# Fitting a helical minibinder to a dihydrofolate reductase-like protein

A site that mixes hydrophobic side chains with lysines, hydroxyl groups and exposed backbone poses a chemical problem. A binder has to cover the nonpolar patches while offering partners to the polar groups it takes away from water. Here that site belongs to dihydrofolate reductase-like isoform X1 from Xenia sp. Carnegie-2017, and the sequence shown may be one domain of the protein.

Target: MAGRKISCIAAMSSKNRGIGKDGKLPWRLKSEMKYFSRITTDVKHEGKQNAVIMGRKTWESIPTKYRPMAGRLNVILSKTMSEAPDNVLLYPDLATALDALSQAPYVESIESLFIVGGHGVYKEAMVSDNLHRIYLTEVHIDVECDVFYRI

Starting 90-residue, four-helix minibinder: MKGLTEEEKLIIAYFRIAQRELMKLLPPGDTFEEFKEHLEENPDEYKNFVVTISSDLFGVPEEKARELFDRHREELFEEFLEFGEEFFSN

This is the structural model for those sequences.
């Protein structure tokens, strides 16, 4: 049984100084925000939808008015949650989620699977045989000259 | 912000990245004004997002992040609002 391919979308702390100015949004970051929404929502096949997969911590961090993320099937990974909200899927880990999403009805209705965070889910995805693509958004920080970047 | 250690300056930079991540949650049909109103009415949701994302993505200990965030909460929120006004007004 072939597993579903997944894509990761991550924002990364950049070691390079950015093109931002004193907390103002640089034009590249505006494009990156539209890129995230477009990439995770757009489908090639009419009638399908994409899924966004996240850990419980990421899910709970989203302000209540804005979760679930609109236009996408939201999938939570947690061993401790007992139930998910209506129209949201809950699985204990990424492998279980991928198996379920490779079966009916999701194999027919869901086009692409995106990992949208957090750290633990990204780690799980990086070692998965299903990993297909990584979309990286490089964030350039124009912090005061004295900031030491961590690697 | 004044009087920050080098470590605190880095954590503040991570908060600013988390604020940009928060902007990604605004649905295409909503206005920034609606987003602002929700966060103003639910300041713990705003704080929780920024602290959680900073801890999760950059390894900031949550207790340290919460303490530093609270010391600069108003200034950080004002920066967030200015950023959002610029981003969504064009």
């Amino acid at each position: 049984m072939a597993g579903r391919k997944i894509s990761c979308i991550a924002a990364m702390s950049s070691k390079n100084r950015g093109i931002g100015k004193d907390g103002k949004l640089p034009w590249r970051l505006k494009s990156e925000m539209k890129y995230f929404s477009r990439i995770t929502t757009d489908v090639k096949h009419e009638g399908k939808q994409n899924a966004v997969i996240m850990g419980r911590k990421t899910w709970e961090s989203i302000p209540t008015k804005y979760r679930p993320m609109a236009g996408r099937l939201n999938v939570i990974l947690s061993k401790t949650m007992s139930e998910a909200p209506d129209n949201v899927l809950l699985y204990p880990d990424l492998a279980t989620a991928l198996d379920a999403l490779s079966q009916a009805p999701y194999v027919e209705s869901i086009e692409s699977l995106f990992i949208v965070g957090g750290h633990g889910v990204y780690k799980e995805a990086m070692v998965s045989d299903n990993l297909h693509r990584i979309y990286l958004t490089e964030v350039h920080i124009d912090v005061e000259c004295d900031v030491f970047y961590r690697i | 912000m004044k009087g920050l250690t080098e470590e605190e300056k880095l954590i503040i930079a991570y908060f600013r990245i988390a604020q940009r991540e928060l902007m990604k949650l605004l649905p295409p049909g909503d206005t920034f004004e609606e987003f602002k109103e929700h966060l103003e009415e639910n300041p713990d949701e705003y704080k929780n997002f920024v602290v959680t994302i900073s801890s999760d993505l950059f390894g900031v200990p949550e207790e340290k992040a919460r303490e530093l965030f609270d010391r600069h909460r108003e200034e950080l929120f004002e920066e967030f609002l200015e950023f959002g006004e610029e981003f969504f007004s064009n």

All structures and binding changes described here are computational predictions, not experimental observations. Each mutant is built from, and compared with, the best design so far, called the parent sequence.

## Binder helices 1 and 2

Replacing Glu6 with Met is predicted to be harmful to binding. In helix 1 of the binder, Glu6 has no stable target contact, whereas Met rests against the target's Val143 and Glu144. The binder's Arg20 also reaches target Leu25. These added contacts do not explain the loss, and the parent sequence stays.

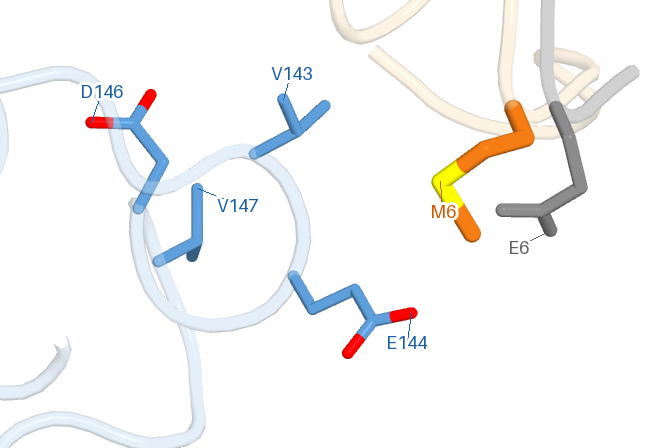
Glu6 to Met beside target Val143, Glu144, Asp146 and Val147, with the old side chain gray, the new one orange and target residues blue. Dashes in these pictures mark polar contacts in a single prediction; the discussion ignores those that don't recur across predictions.

For the His38 to Asn mutant, predicted affinity rises. Both side chains sit in helix 2 against the target's Lys65 and Tyr66. Elsewhere, binder Glu7 gains contact with target Tyr149, while binder Asp56 stops packing against target His119. A smaller polar side chain may fit more comfortably here, though the contacts do not establish that. This mutant becomes the parent sequence.

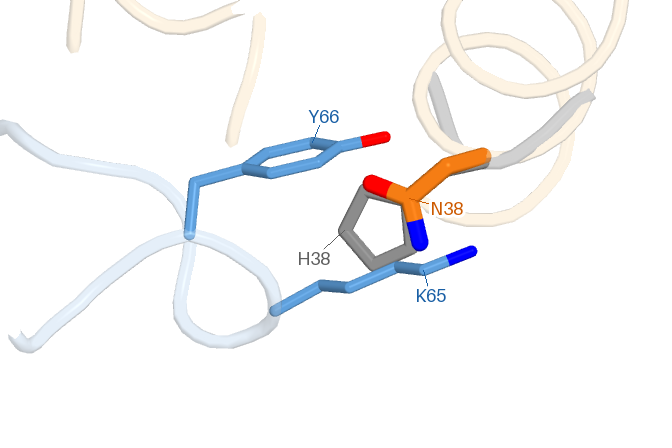
His38 to Asn near target Lys65 and Tyr66, with the old binder overlaid on the new pose.

Phe35 to Lys yields a binder predicted to grip the target far less firmly. Phe35, also in helix 2, lies against the target's Tyr66, and the mutant has no reliable binding pose. Trading an aromatic ring for a flexible, charged chain plausibly removes useful packing, and may also unsettle the binder's fold. The replacement is dropped.

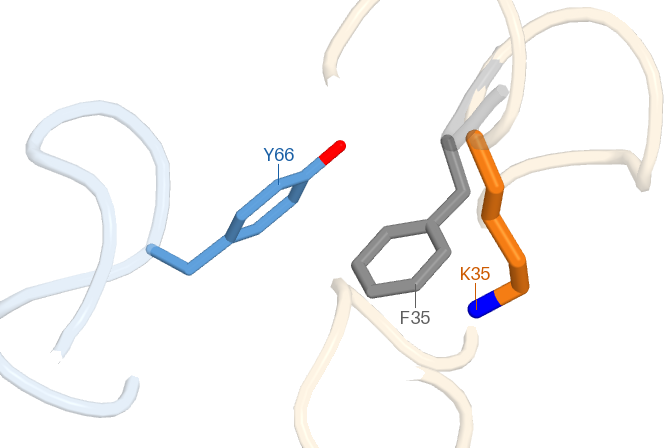
Phe35 to Lys near target Tyr66, with the mutant overlaid on the parent's pose.

The binder bearing Ile11 to Val is predicted to perform like the parent sequence. Either residue, in helix 1, touches the target's Tyr149, so the extra carbon of Ile appears dispensable. Ile11 is retained.

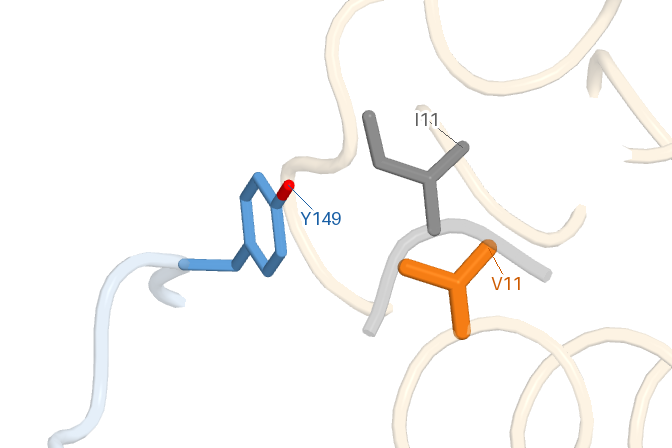
Ile11 to Val beside target Tyr149.

## Contacts around the target's Ser61, Cys145 and Arg150

The next mutant combines Leu10 to Trp, Phe35 to His and Phe49 to Leu. What follows is a large predicted impairment of binding. In the parent, these binder positions in helices 1, 2 and 3 meet the target's Cys145, Tyr66 and Ser61, respectively. The mutant cannot be placed with confidence and is discarded. Losing Phe35 again is suggestive, but the bulkier Trp or the smaller Leu could also be responsible.

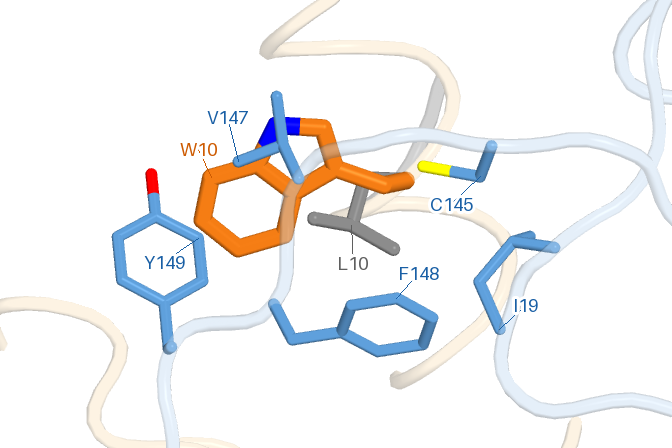
Leu10 to Trp near target Ile19, Cys145, Val147, Phe148 and Tyr149, with the mutant overlaid on the parent's pose.

Together, Arg16 to Tyr, Thr52 to Gln and Phe87 to Val are harmful to modelled binding. Position 16 in helix 1 makes no stable target contact either way. Gln52 in helix 3 keeps the target's Lys57 and Ser61 as neighbors, and Val87 in helix 4 keeps its Lys34. However, the binder shifts, and its Glu7 and Ile11 lose contact with target Tyr149, including a hydrogen bond from Glu7. No single replacement can be blamed, and none is kept.

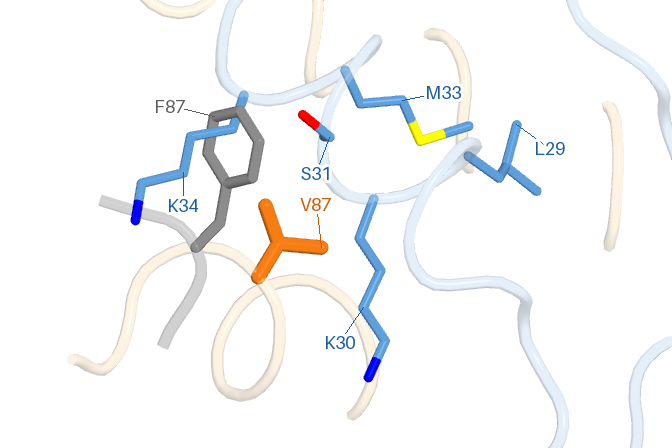
Phe87 to Val near target Leu29, Lys30, Ser31, Met33 and Lys34.

For the mutant with Ile17 to Val, Phe49 to Leu and Phe58 to Met, predicted affinity falls sharply. In the parent, Ile17 of helix 1 touches target Ile141. In helix 3, Phe49 touches target Ser61, and Phe58 makes a backbone-to-backbone hydrogen bond with target Arg150. No dependable pose emerges, and the mutant is set aside. Met has the same backbone groups as Phe, so any effect on that bond would be indirect. Phe49 to Leu recurs here, but is never tested alone.

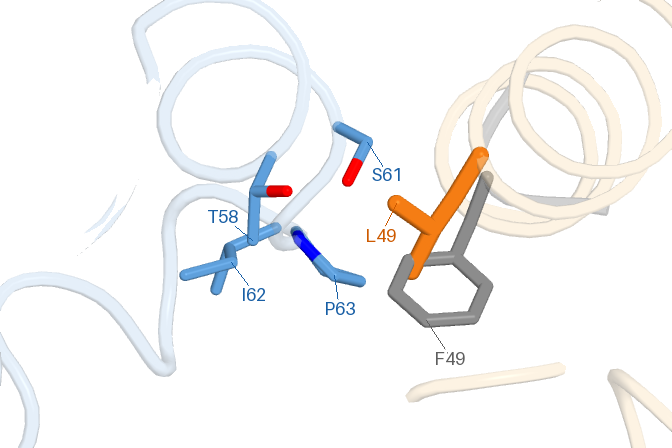
Phe49 to Leu near target Thr58, Ser61, Ile62 and Pro63, with the mutant overlaid on the parent's pose.

Leu57 to Val yields a binder expected to hold the target less firmly. In helix 3, Leu57 only grazes the target's His119 and Arg150, and Val grazes just His119. Binder Glu7 and Ile11 again lose target Tyr149. Val branches close to the backbone and suits helices less well than Leu, so it may disturb how the binder sits. Leu57 stays.

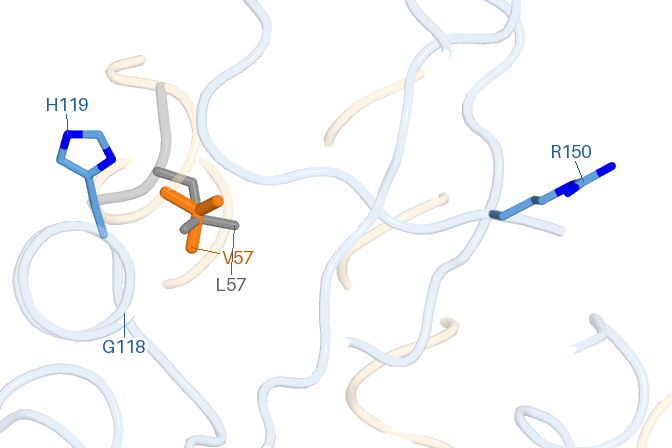
Leu57 to Val near target Gly118, His119 and Arg150.

The binder bearing Leu10 to Phe, Leu39 to Met and Pro61 to Ile is predicted to underperform the parent sequence badly. In the parent, Leu10 meets target Cys145, Leu39 of helix 2 brushes target Pro63, and the loop residue Pro61 lies against target Tyr149. The mutant has no trustworthy pose and is dropped. Crowding at position 10 or loss of proline's rigidity could contribute, but the effects cannot be separated.

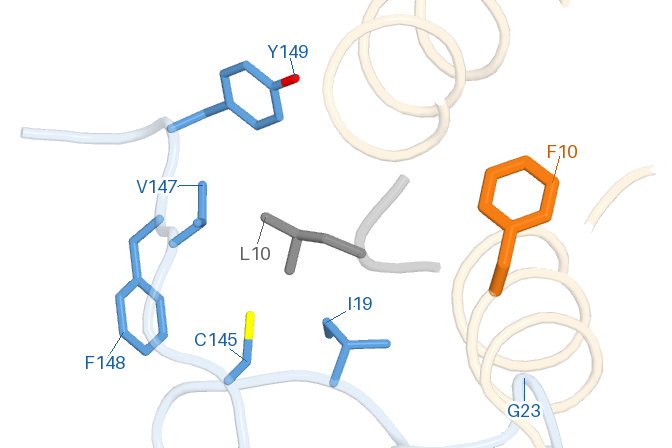
Leu10 to Phe near target Ile19, Gly23, Cys145, Val147, Phe148 and Tyr149, with the mutant overlaid on the parent's pose.

The binder is next changed by Asp56 to His, Leu57 to Ser and Phe87 to His. The predicted result is severe impairment. The parent's Asp56, in helix 3, packs against target Gly118 and hydrogen-bonds to the backbone of target His119, while its own backbone bonds to target Arg150. Binder Leu57 sits lightly alongside, and Phe87 touches target Lys34. A carboxylate is well suited to accepting backbone hydrogen bonds, so its removal may matter, but the mutant gives no reliable pose and two hydrophobic side chains also change. The parent stands.

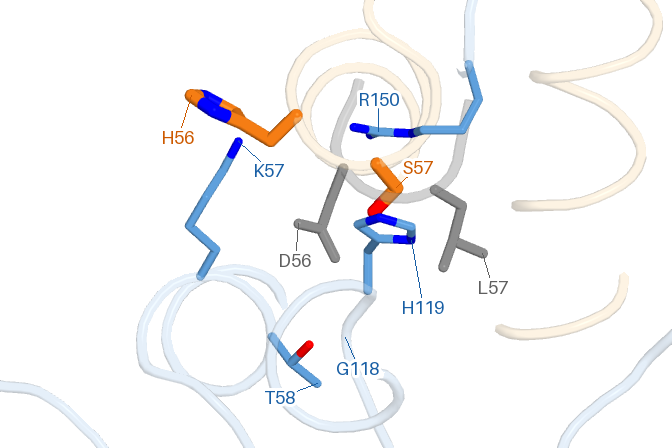
Asp56 to His and Leu57 to Ser near target Lys57, Thr58, Gly118, His119 and Arg150, with the mutant overlaid on the parent's pose.

## The target surface from Lys57 to Met69

Replacing Leu25 with Ala is very harmful to predicted binding. Leu25, in binder helix 1, packs against the target's Ile62, whereas Ala touches its Met69 in a shifted pose. Binder Glu7 and Ile11 also let go of target Tyr149. A methyl group probably cannot fill the hydrophobic space that Leu occupies, and Leu25 is retained.

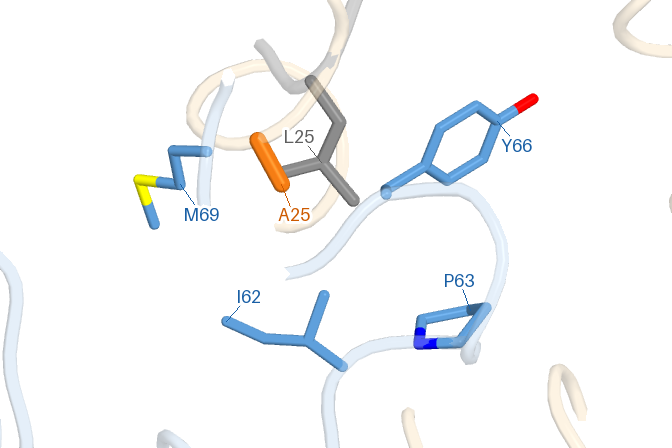
Leu25 to Ala near target Ile62, Pro63, Tyr66 and Met69.

For the Asn38 to Trp mutant, computed affinity falls steeply. Trp adds the target's Pro63 to the existing Lys65 and Tyr66 contacts. Binder Leu25 and Leu26 now reach target Tyr66, but Phe35 loses it. Binder Asp56 exchanges its hydrogen bond to the backbone of target His119 for one to target Thr58, and binder Phe58 loses its backbone bond with target Arg150. The large ring seems to rearrange the interface at the expense of better interactions. Asn, the smallest residue tried here, stays.

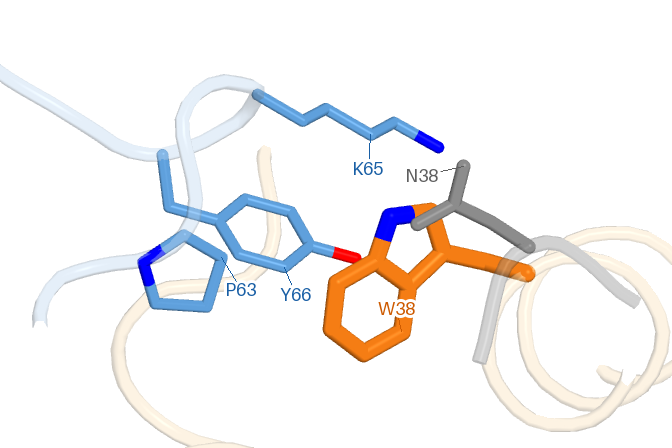
Asn38 to Trp near target Pro63, Lys65 and Tyr66, with the old binder overlaid on the new pose.

Thr52 to Tyr yields a binder predicted to grip the target more firmly. Tyr keeps this helix 3 position against the target's Lys57 and Ser61, and adds both packing and a hydrogen bond with its Thr58. In helix 4, binder Phe83 and Phe87 gain target Leu25 and Lys30, respectively. A ring tipped with a hydroxyl appears to supply reach and polarity together, engaging a residue that neither Thr nor Gln contacted. This mutant becomes the parent sequence.

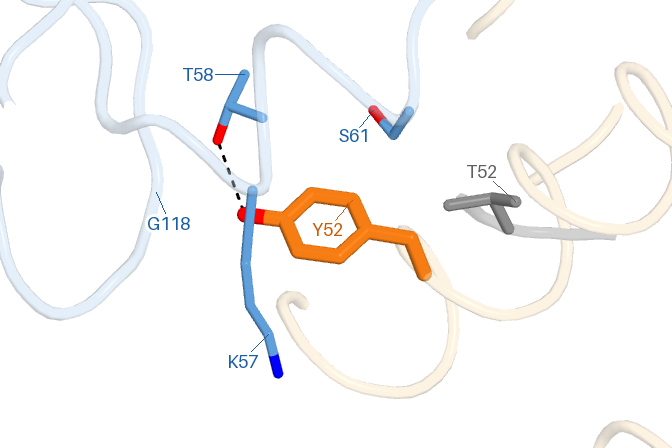
Thr52 to Tyr near target Lys57, Thr58, Ser61 and Gly118.

## Binder helix 1 and the loop after it

The binder bearing Leu10 to Lys, Ala13 to Gln and Asp30 to Glu outperforms the parent sequence in predicted binding. In helix 1, positions 10 and 13 give up their contacts with target Phe148 and Val143, and Tyr14 loses target Ile141. In the loop, Asp30 only skims the target's Lys65 and Tyr66, whereas the longer Glu forms a salt bridge with the first and a hydrogen bond with the second.

The pose shifts, adding hydrogen bonds from binder Lys24 to target Thr137, from the backbone of binder Glu34 to target Lys65, and from binder Tyr46 to target Tyr66. This polar network may outweigh the lost packing, though no replacement can be credited alone. All three enter the parent sequence.

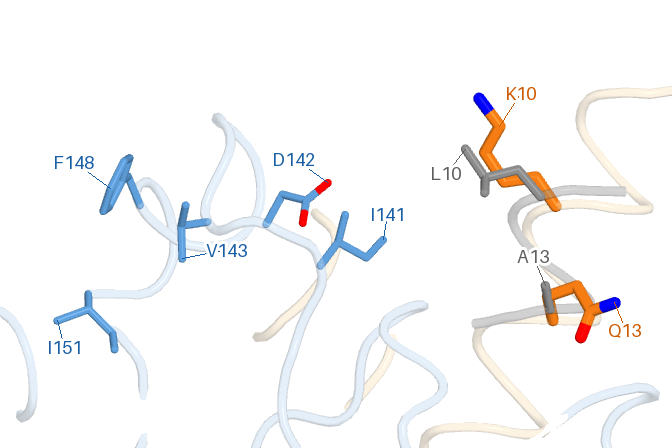
Leu10 to Lys and Ala13 to Gln near target Ile141, Asp142, Val143, Phe148 and Ile151.

The binder is then changed by Ile17 to Val alone, with no net effect on predicted binding. Ile17 has no stable target contact in this parent, while Val touches the target's Val139 and Ile141. That packing apparently adds little, and Ile17 is kept.

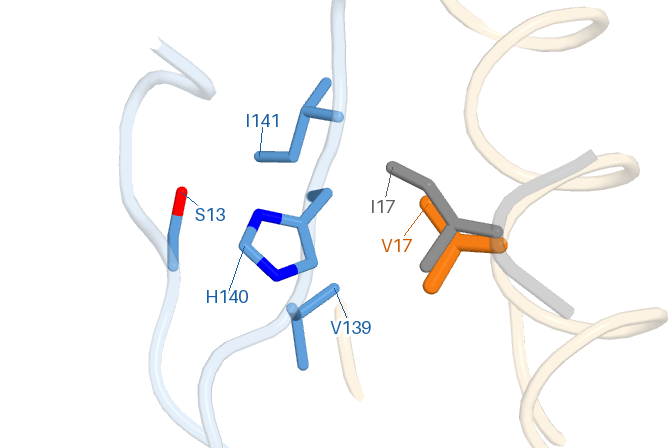
Ile17 to Val near target Ser13, Val139, His140 and Ile141.

Combining Arg16 to Glu, Ile17 to Val and Gln19 to Glu is inconsequential for modelled binding. Val17 again meets target Val139 and Ile141, and binder Tyr46 gains packing against target Tyr66. Positions 16 and 19 in helix 1 lack stable target contacts before and after, which may explain why the added negative charge is tolerated. The parent is unchanged.

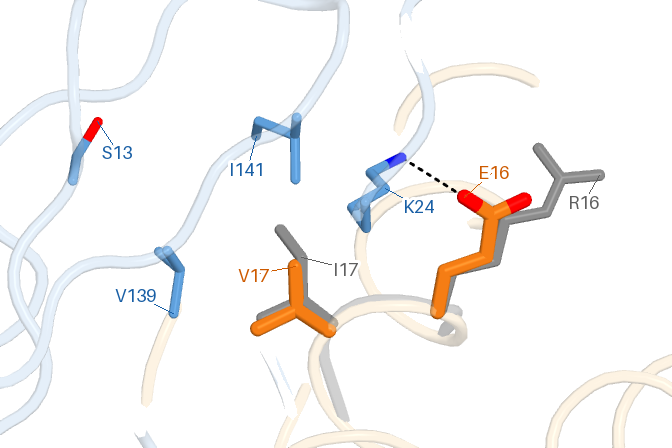
Ile17 to Val and Arg16 to Glu near target Ser13, Lys24, Val139 and Ile141.

## The interface as a whole

The best design carries Leu10 to Lys, Ala13 to Gln, Asp30 to Glu, His38 to Asn and Thr52 to Tyr. It is predicted to bind far better than the starting design, with a confidently modelled interface.

Final sequence: MKGLTEEEKKIIQYFRIAQRELMKLLPPGETFEEFKENLEENPDEYKNFVVYISSDLFGVPEEKARELFDRHREELFEEFLEFGEEFFSN

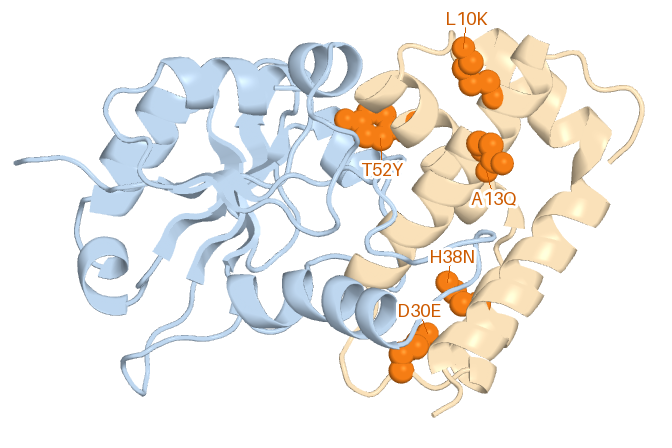
The final complex, with the target pale blue, the binder pale orange and side chains that differ from the start as orange spheres.

The predictions favor a binder with Leu25 against the target's Ile62 and Met69, and with Tyr52 packing and hydrogen-bonding at its Thr58. Around the target's Lys65 and Tyr66, they favor a compact Asn38 and, on less direct evidence, the reach of Glu30.

The final model also places acidic binder residues against polar partners: Glu45 with target Thr64, Asp56 with the backbone of target His119, and Glu62 with target Lys57. Aromatic side chains cover other patches, with binder Phe49 on target Ser61 and Pro63, Phe83 on target Leu25 and Met33, and Phe87 on target Met33 and Lys34. These roles rest on contacts or combined replacements, not isolated tests.

In the binder, the predictions argue against Ala25, Lys35, Trp38, Val57 and Met6, while Val and Ile fare alike at positions 11 and 17. Extra packing alone is a poor guide on this target: the models favor side chains that fit the available space and supply partners for its polar groups.